The target is a bacterial addiction module antidote protein of the HigA family: MWRTTMVTKTNAYPDVAIHPGEYLTEEIEARGISQKELARRMGRPLNAINEIINGKKSITAETALQLEEVMPEIPARFWLNLETDYQLTRALINKSTKAA

The starting binder is a nanobody of 123 residues: QLQLVETGGGLVKPGGSLRLSCVVSGFNIYHRPMAWVRQAPGKELEWVSSIFAQFGTIYYEDSVKGRFTISTDNAKNTLYLQMSSLKPEDTAVYYCARVKGLFGAPDGKYDHWGQGTQVTVSS

Here is the predicted structure of the unmutated complex.
Amino acid sequence: MWRTTMVTKTNAYPDVAIHPGEYLTEEIEARGISQKELARRMGRPLNAINEIINGKKSITAETALQLEEVMPEIPARFWLNLETDYQLTRALINKSTKAA
Amino acid sequence: QLQLVETGGGLVKPGGSLRLSCVVSGFNIYHRPMAWVRQAPGKELEWVSSIFAQFGTIYYEDSVKGRFTISTDNAKNTLYLQMSSLKPEDTAVYYCARVKGLFGAPDGKYDHWGQGTQVTVSS
């Protein structure tokens, strides 16, 4: 079971929202897999993968399961956690700028 | 510019303890998986431990489990390795590294390294 080590907001890490696509890009580059090859292995169109990587689409449960099939070392739940963290961080940033 | 600077190495007797530090500038360690990697004399690089602080994810190589503890002080942008029950086979140069991708597994890749700090465990 994972545990967060975040203790206070004064550590200031929620003020940057990192789309899951950035992590996916770095992961496939580390594995030597192109976006085209990833799409082929997932059984998805290249355009669908490109949109996730460029931050235009969120990672759904279906996509997370397909990613886990290709990269079993990374549970589908972890991809969904990345998406949740992104959405929450964006919302907190947006709330902060509206209050100003 | 990215900089990773390790300190805290030294000579210690078997059973002893050391704490290694890695001060990072140029990026926020909270958002990237970070690792300790070591190289014993005449051997290949060996992954020791990794941490992804944003998600509280921590992994250890089997031979160091229960003896080594990885941690971060995110306010200081600093990575630590607390080493206990040190053995002669822990003798190595220890590197702080930034993980490319999500995990610093044994076949992981690293895109930035510190200069290393020598740990010597000897009678």

The site is mostly helical. Target Tyr23, Ile74, Phe78, Trp79 and Leu82 form a hydrophobic patch, accompanied by acidic Glu26, Glu27, Glu29 and Asp85. The nanobody meets it with all three binding loops, CDR1 to CDR3. Numbering is sequential along each chain and follows no antibody scheme.

Every structure and outcome here is computed, and none has been confirmed by experiment. Each design is made from the running best, initially the starting binder, and replaces it only if it fares better.

## Design 1: K109W

The predicted outcome of K109W is a less stable complex. Binder Lys109, in CDR3, rests against target Ala30, and with tryptophan there the binder cannot be placed reliably. The bulky ring may not fit where a flexible chain does. Lys109 stays.

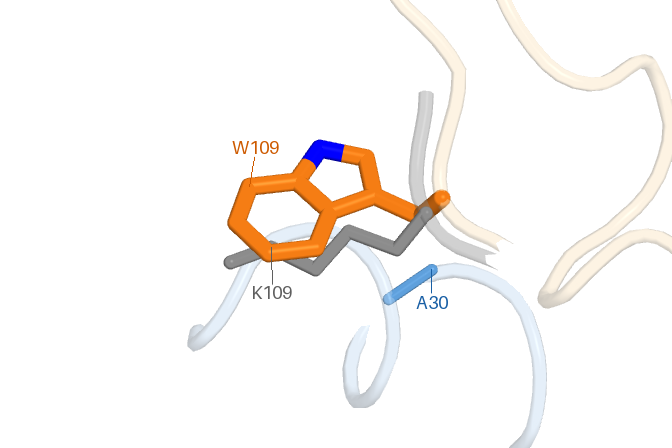
K109W beside target Ala30, with the old side chain in gray, the new one in orange and the target in blue. Throughout, dashed lines are the polar contacts of just the one model drawn; the text goes by what most predictions agree on, which may be fewer bonds.

## Design 2: F55E

F55E, compared with the running best, is predicted to reduce affinity. Binder Phe55, in CDR2, lies against target Phe78, Leu82 and Asp85, while the variant has no dependable binding geometry. Glutamate probably suits this spot poorly because it removes a hydrophobic ring and brings negative charge toward Asp85. Phe55 is kept.

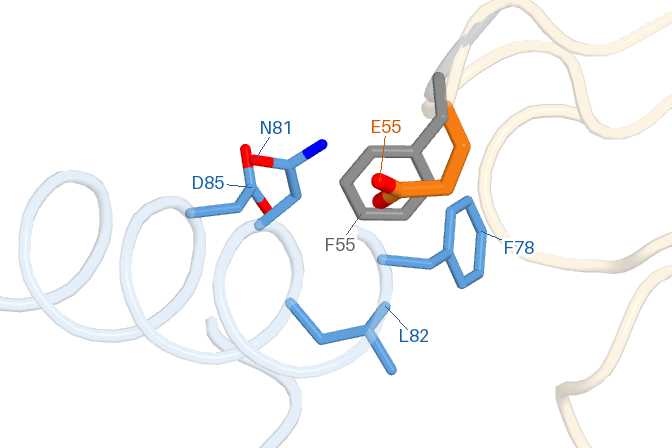
F55E, laid onto the earlier pose, with target Phe78, Asn81, Leu82 and Asp85.

## Design 3: Q54R and P106E

The modelled interface with Q54R and P106E is likely worse than that of the running best. Binder Gln54, in CDR2, hydrogen-bonds to target Asp85, whereas Pro106, in CDR3, makes no lasting contact. The variant's placement is uncertain, and because the substitutions come together, neither can take the blame alone. Both are dropped.

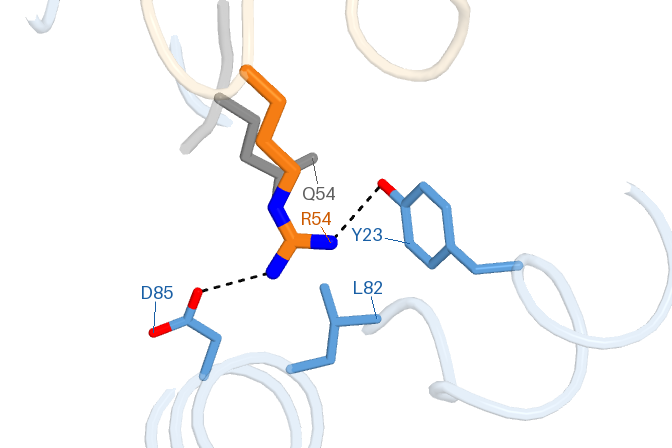
Q54R with target Tyr23, Leu82 and Asp85.

## Design 4: K100D

On a quick computed pass, K100D seems to hurt binding. Binder Lys100, in CDR3, lies along target Glu29 and Ala30 and forms a salt bridge with Glu29. Aspartate reverses the charge, and the binder no longer settles into a clear position. An attraction has probably become a repulsion, and Lys100 remains.

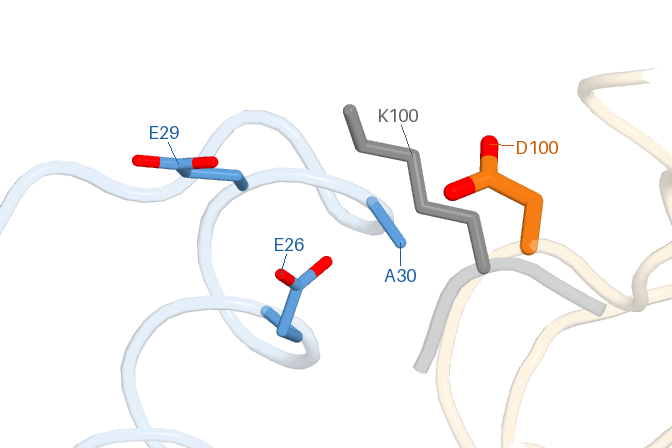
K100D with target Glu26, Glu29 and Ala30.

## Design 5: F52L

With F52L, the modelled association seems to deteriorate. Binder Phe52, in CDR2, contacts the rings of target Tyr23 and Phe78, and the leucine variant yields no trustworthy arrangement. Leucine is also hydrophobic, which suggests that the size or flat face of the ring matters here. Phe52 is retained.

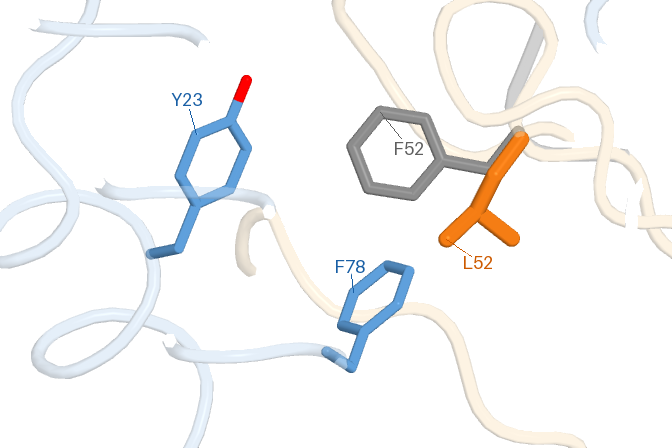
F52L, laid onto the earlier pose, with target Tyr23 and Phe78.

## Design 6: L102M

L102M leaves the predicted stability of the complex about unchanged. Binder Leu102, in CDR3, nestles among target Tyr23, Ile74, Phe78, Trp79 and Leu82, with a backbone hydrogen bond to Glu27. Methionine keeps all of these except Phe78, which binder Phe52 also leaves as the pose shifts. The patch appears to accept another hydrophobic chain of similar size, but without a gain Leu102 stays.

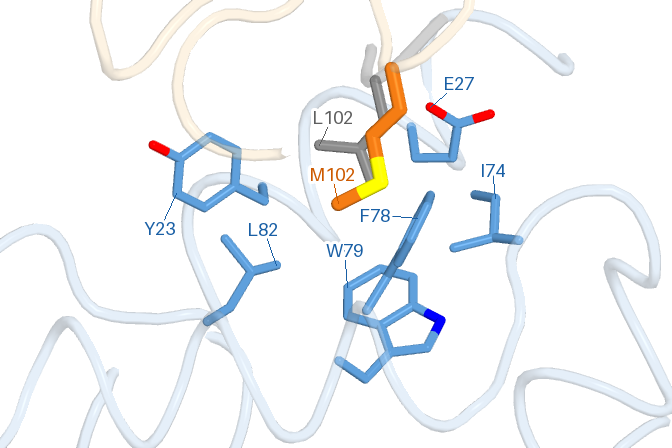
L102M among target Tyr23, Glu27, Ile74, Phe78, Trp79 and Leu82.

## Design 7: T57W

Compared with the running best, T57W is expected to lower affinity. Binder Thr57, in CDR2, only grazes target Phe78. Tryptophan could in principle extend that contact, but it leaves the binder's position unresolved, perhaps through crowding. Thr57 is kept.

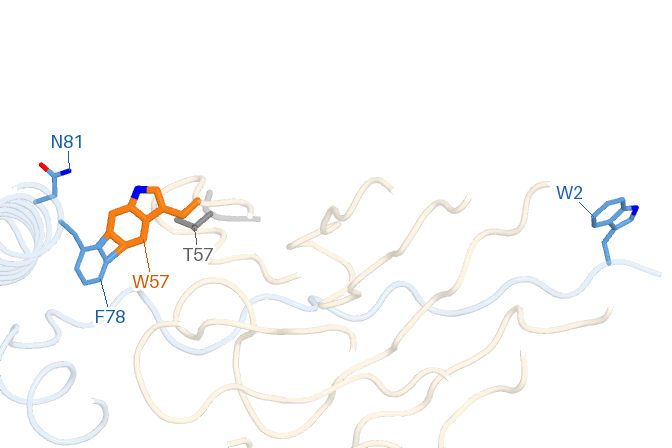
T57W with target Trp2, Phe78 and Asn81.

## Design 8: G56N

The computed interface for G56N is likely better than that of the running best. Neither glycine nor asparagine at this CDR2 position holds a steady contact with the target, so local contacts do not explain the gain. Elsewhere, binder Gly101 acquires a backbone hydrogen bond to target Glu26, suggesting an indirect effect. G56N is carried forward.

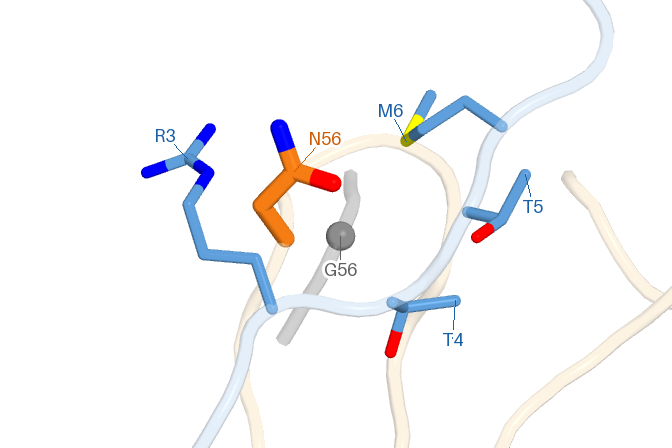
G56N with target Arg3, Thr4, Thr5 and Met6.

## Design 9: Q54L

In the prediction, Q54L seems to hurt binding. Binder Gln54 hydrogen-bonds to target Asp85, and leucine can only lean against it. The pose shifts too, and binder Lys100 loses its packing against target Glu29 and Ala30. Either loss could account for the decline, and this design is set aside.

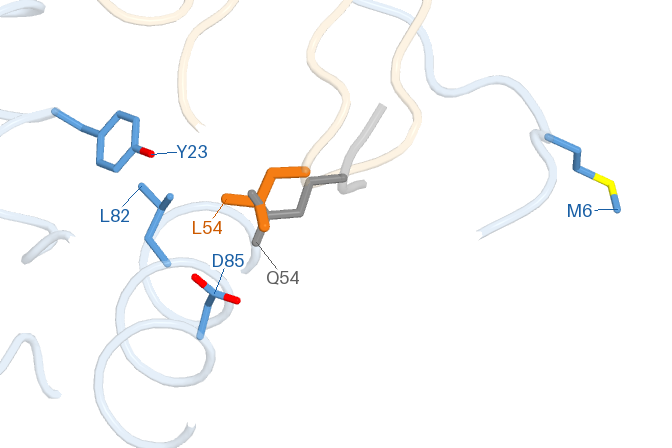
Q54L with target Met6, Tyr23, Leu82 and Asp85.

## Design 10: H31R and Q54L

With H31R and Q54L, the predicted association seems to improve. In CDR1, binder Arg31 keeps the histidine's contact with target Ile18 and its backbone hydrogen bond to Tyr23, then adds a salt bridge to Asp85 and a hydrogen bond to Thr89. Binder Leu54 again trades its hydrogen bond to Asp85 for packing, and the pose shifts.

Since Q54L alone does worse on the same background, the gain points to H31R, which plausibly gives Asp85 a charged partner in place of the lost glutamine. Both substitutions enter the running best.

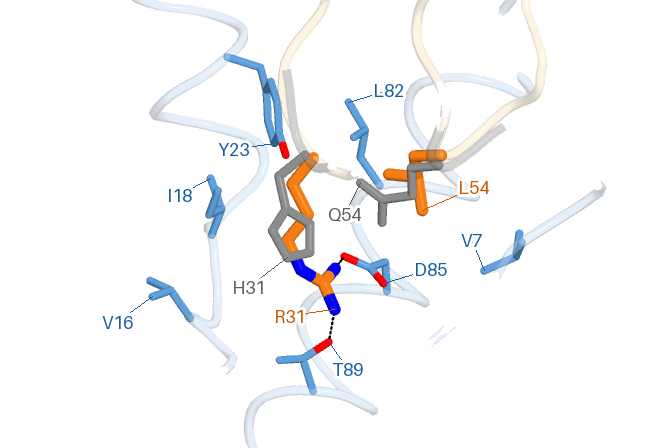
H31R and Q54L with target Ile18, Tyr23, Leu82, Asp85 and Thr89.

## Design 11: F103L

The computed outcome of F103L is a complex about as stable as before. Binder Phe103, in CDR3, just brushes target Glu27, whereas leucine settles against target Glu73 and Ile74. New contacts do not necessarily bring a net gain, and the running best is unchanged.

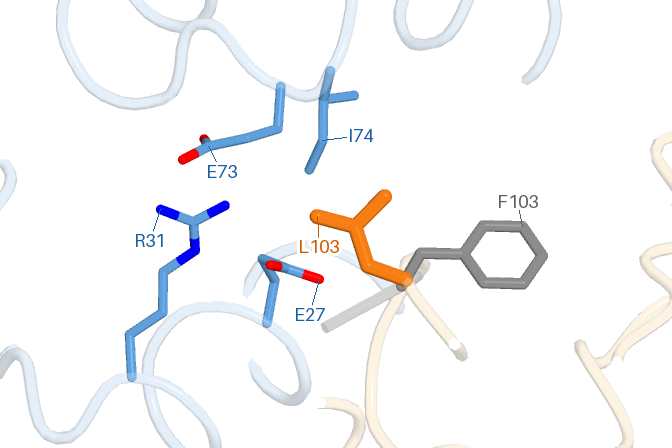
F103L with target Glu27, Arg31, Glu73 and Ile74.

## Design 12: F103H

F103H, compared with the running best, is predicted to enhance affinity. Where phenylalanine hardly reaches target Glu27, binder His103 makes both backbone and side-chain hydrogen bonds to it and fits against target Glu27, Ala30 and Arg31. A ring with polar nitrogens probably suits this charged stretch better than a pure hydrocarbon does. F103H is carried forward.

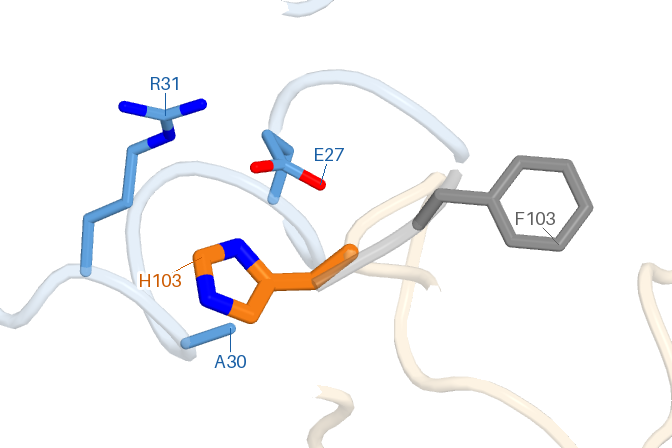
F103H with target Glu27, Ala30 and Arg31.

## Design 13: R31H

The modelled interface for R31H is likely far worse than that of the running best. Returning binder position 31 to histidine preserves the contacts with target Ile18 and Tyr23, but removes the Asp85 salt bridge, the Thr89 hydrogen bond and the packing against Pro14. This reversal isolates the arginine and supports the inference that its reach and charge matter. Binder Arg31 stays.

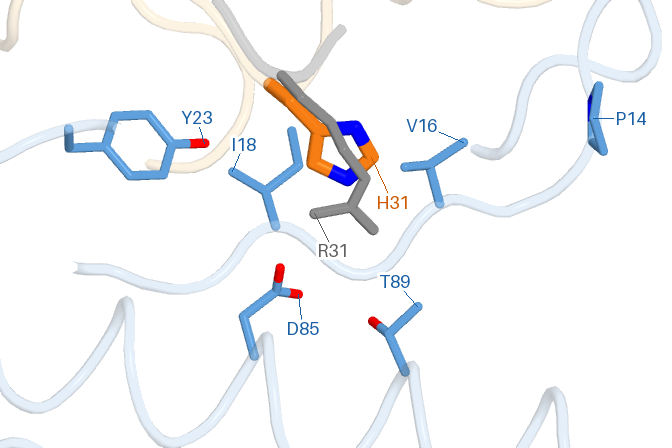
R31H with target Pro14, Ile18, Tyr23, Asp85 and Thr89.

## Design 14: F55A

By computation, F55A seems to hurt binding badly. Binder Phe55 now covers target Phe78, Asn81 and Leu82, while alanine reaches only Phe78. Binder Arg32 also loses a salt bridge to target Glu22, and binder Lys100 its packing against target Glu26 and Ala30.

New contacts from binder Gly26, Phe52 and Leu54 to target Tyr13, Tyr23 and Leu82, respectively, do not compensate. Together with F55E, this suggests a need for a large hydrophobic surface here. Phe55 remains.

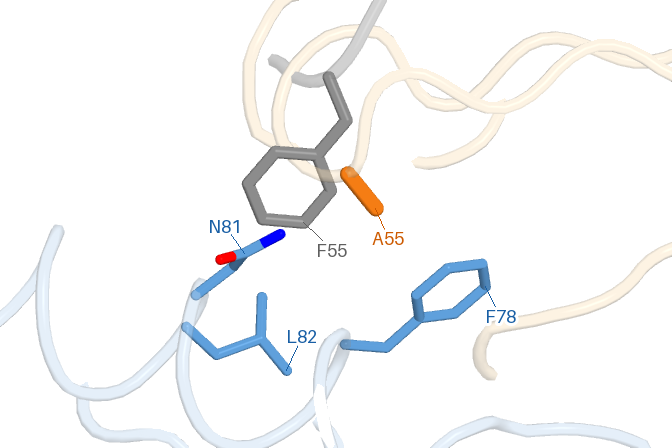
F55A with target Phe78, Asn81 and Leu82.

## Design 15: L102Q

With L102Q, the modelled association seems to deteriorate sharply. Binder Leu102 sits against target Tyr23, Ile74 and Trp79, with its backbone bond to Glu27, and the glutamine variant finds no convincing placement. Since the similarly sized methionine is tolerated, the likely cost is burying a polar amide in a hydrophobic patch. Leu102 is kept.

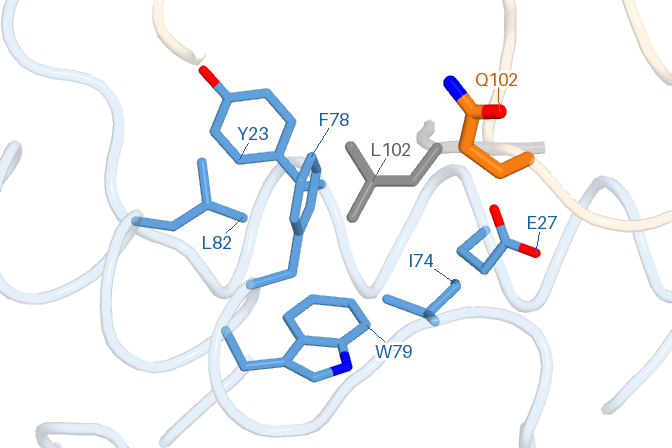
L102Q, laid onto the earlier pose, with target Tyr23, Glu27, Ile74, Phe78, Trp79 and Leu82.

## Design 16: D107G

D107G leaves the computed stability of the complex much as it is. Neither residue at this CDR3 position engages the target consistently, which may explain the tolerance. Binder Phe52 gains packing against target Tyr23 and Leu82 without clear benefit, and Asp107 stays.

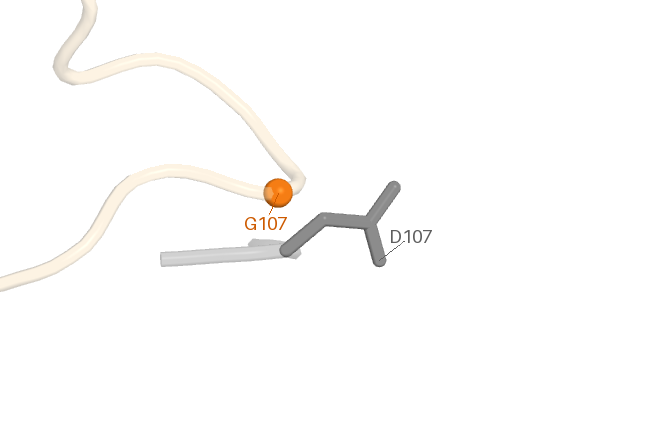
D107G, with no target residue near enough to be drawn.

## Design 17: G104L

Relative to the running best, G104L is predicted to roughly preserve affinity. Binder Gly104, in CDR3, has no persistent contact, and leucine merely skims target Phe78, probably burying too little surface to matter. Binder Gly26 gains a backbone hydrogen bond to target Tyr13, also without evident benefit. Gly104 is retained.

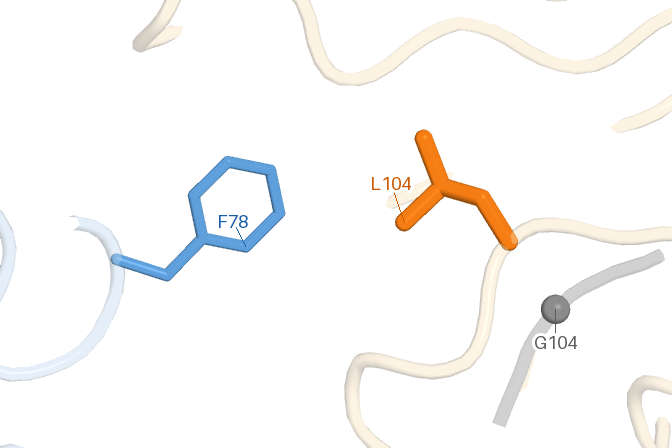
G104L with target Phe78.

## Design 18: R31N

The predicted interface for R31N is likely worse than that of the running best. Like histidine, asparagine maintains the contacts with target Ile18 and Tyr23 but gives up those with Pro14, Asp85 and Thr89. Polarity alone appears insufficient without arginine's length and charge. Binder Arg31 remains.

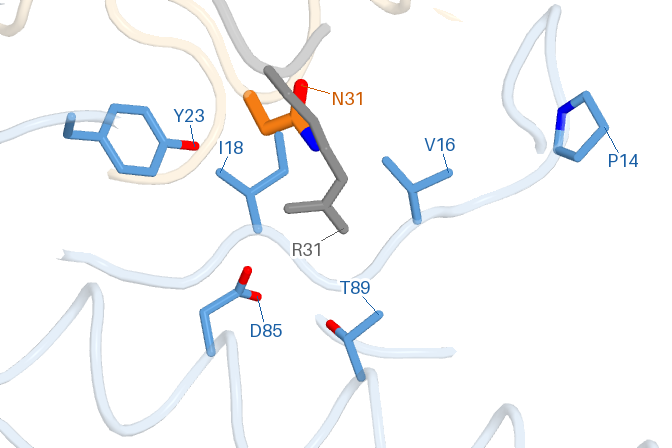
R31N with target Pro14, Ile18, Tyr23, Asp85 and Thr89.

## Design 19: F52T

As modelled, F52T seems to hurt binding severely. Binder Phe52 makes only glancing contact with target Tyr23, Phe78 and Leu82, yet with threonine the complex has no well-defined geometry. Such light contacts do not explain so large a loss. Given F52L as well, the ring may support the shape of the neighboring loops. Phe52 stays.

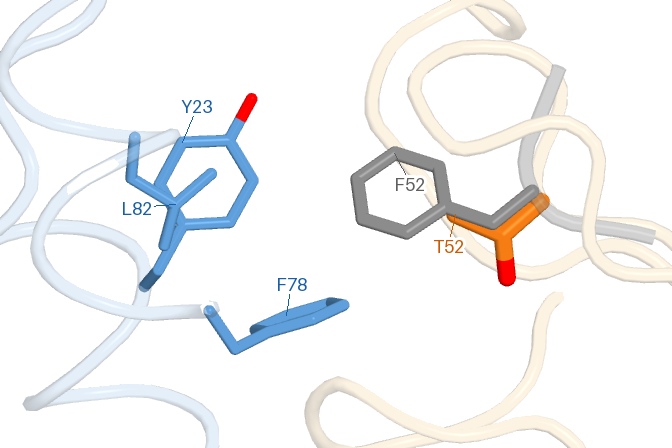
F52T with target Tyr23, Phe78 and Leu82.

## The overall best

The overall best design carries H31R, Q54L, G56N and F103H: QLQLVETGGGLVKPGGSLRLSCVVSGFNIYRRPMAWVRQAPGKELEWVSSIFALFNTIYYEDSVKGRFTISTDNAKNTLYLQMSSLKPEDTAVYYCARVKGLHGAPDGKYDHWGQGTQVTVSS

It is predicted to be far better than the starting binder, with moderate confidence in its modelled interface.

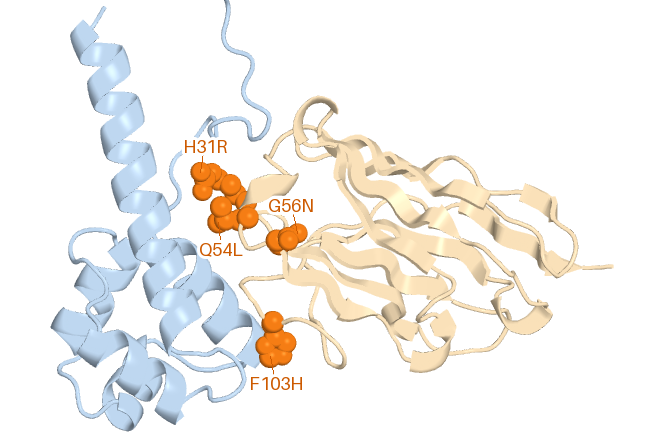
The whole final complex, with the target in pale blue, the binder in pale orange and the side chains that differ from the start as orange spheres.

## What this target wants

The predictions favor a hydrophobic center with polar and positive partners for the surrounding acids. Binder position 102 needs a nonpolar chain, leucine or methionine, against target Tyr23, Ile74 and Trp79. Binder positions 55 and 52 do best with phenylalanine, the first covering target Phe78 and Leu82 and the second perhaps bracing the loops.

Around that center, they favor binder Arg31 reaching target Asp85 and Thr89, binder Lys100 pairing with target Glu29, and binder His103 hydrogen-bonding to target Glu27. Binder Arg32 bridges to target Glu22 and Glu26, though it is never varied. In CDR2, Asn56 seems to help indirectly, while Leu54 has no demonstrated benefit of its own.

The predictions argue against acidic residues at binder positions 55 and 100, a polar amide at 102, smaller side chains at 31, 52 and 55, and tryptophan at 57 or 109. They favor keeping the hydrophobic center intact while adding well-placed bonds to the target's carboxylates.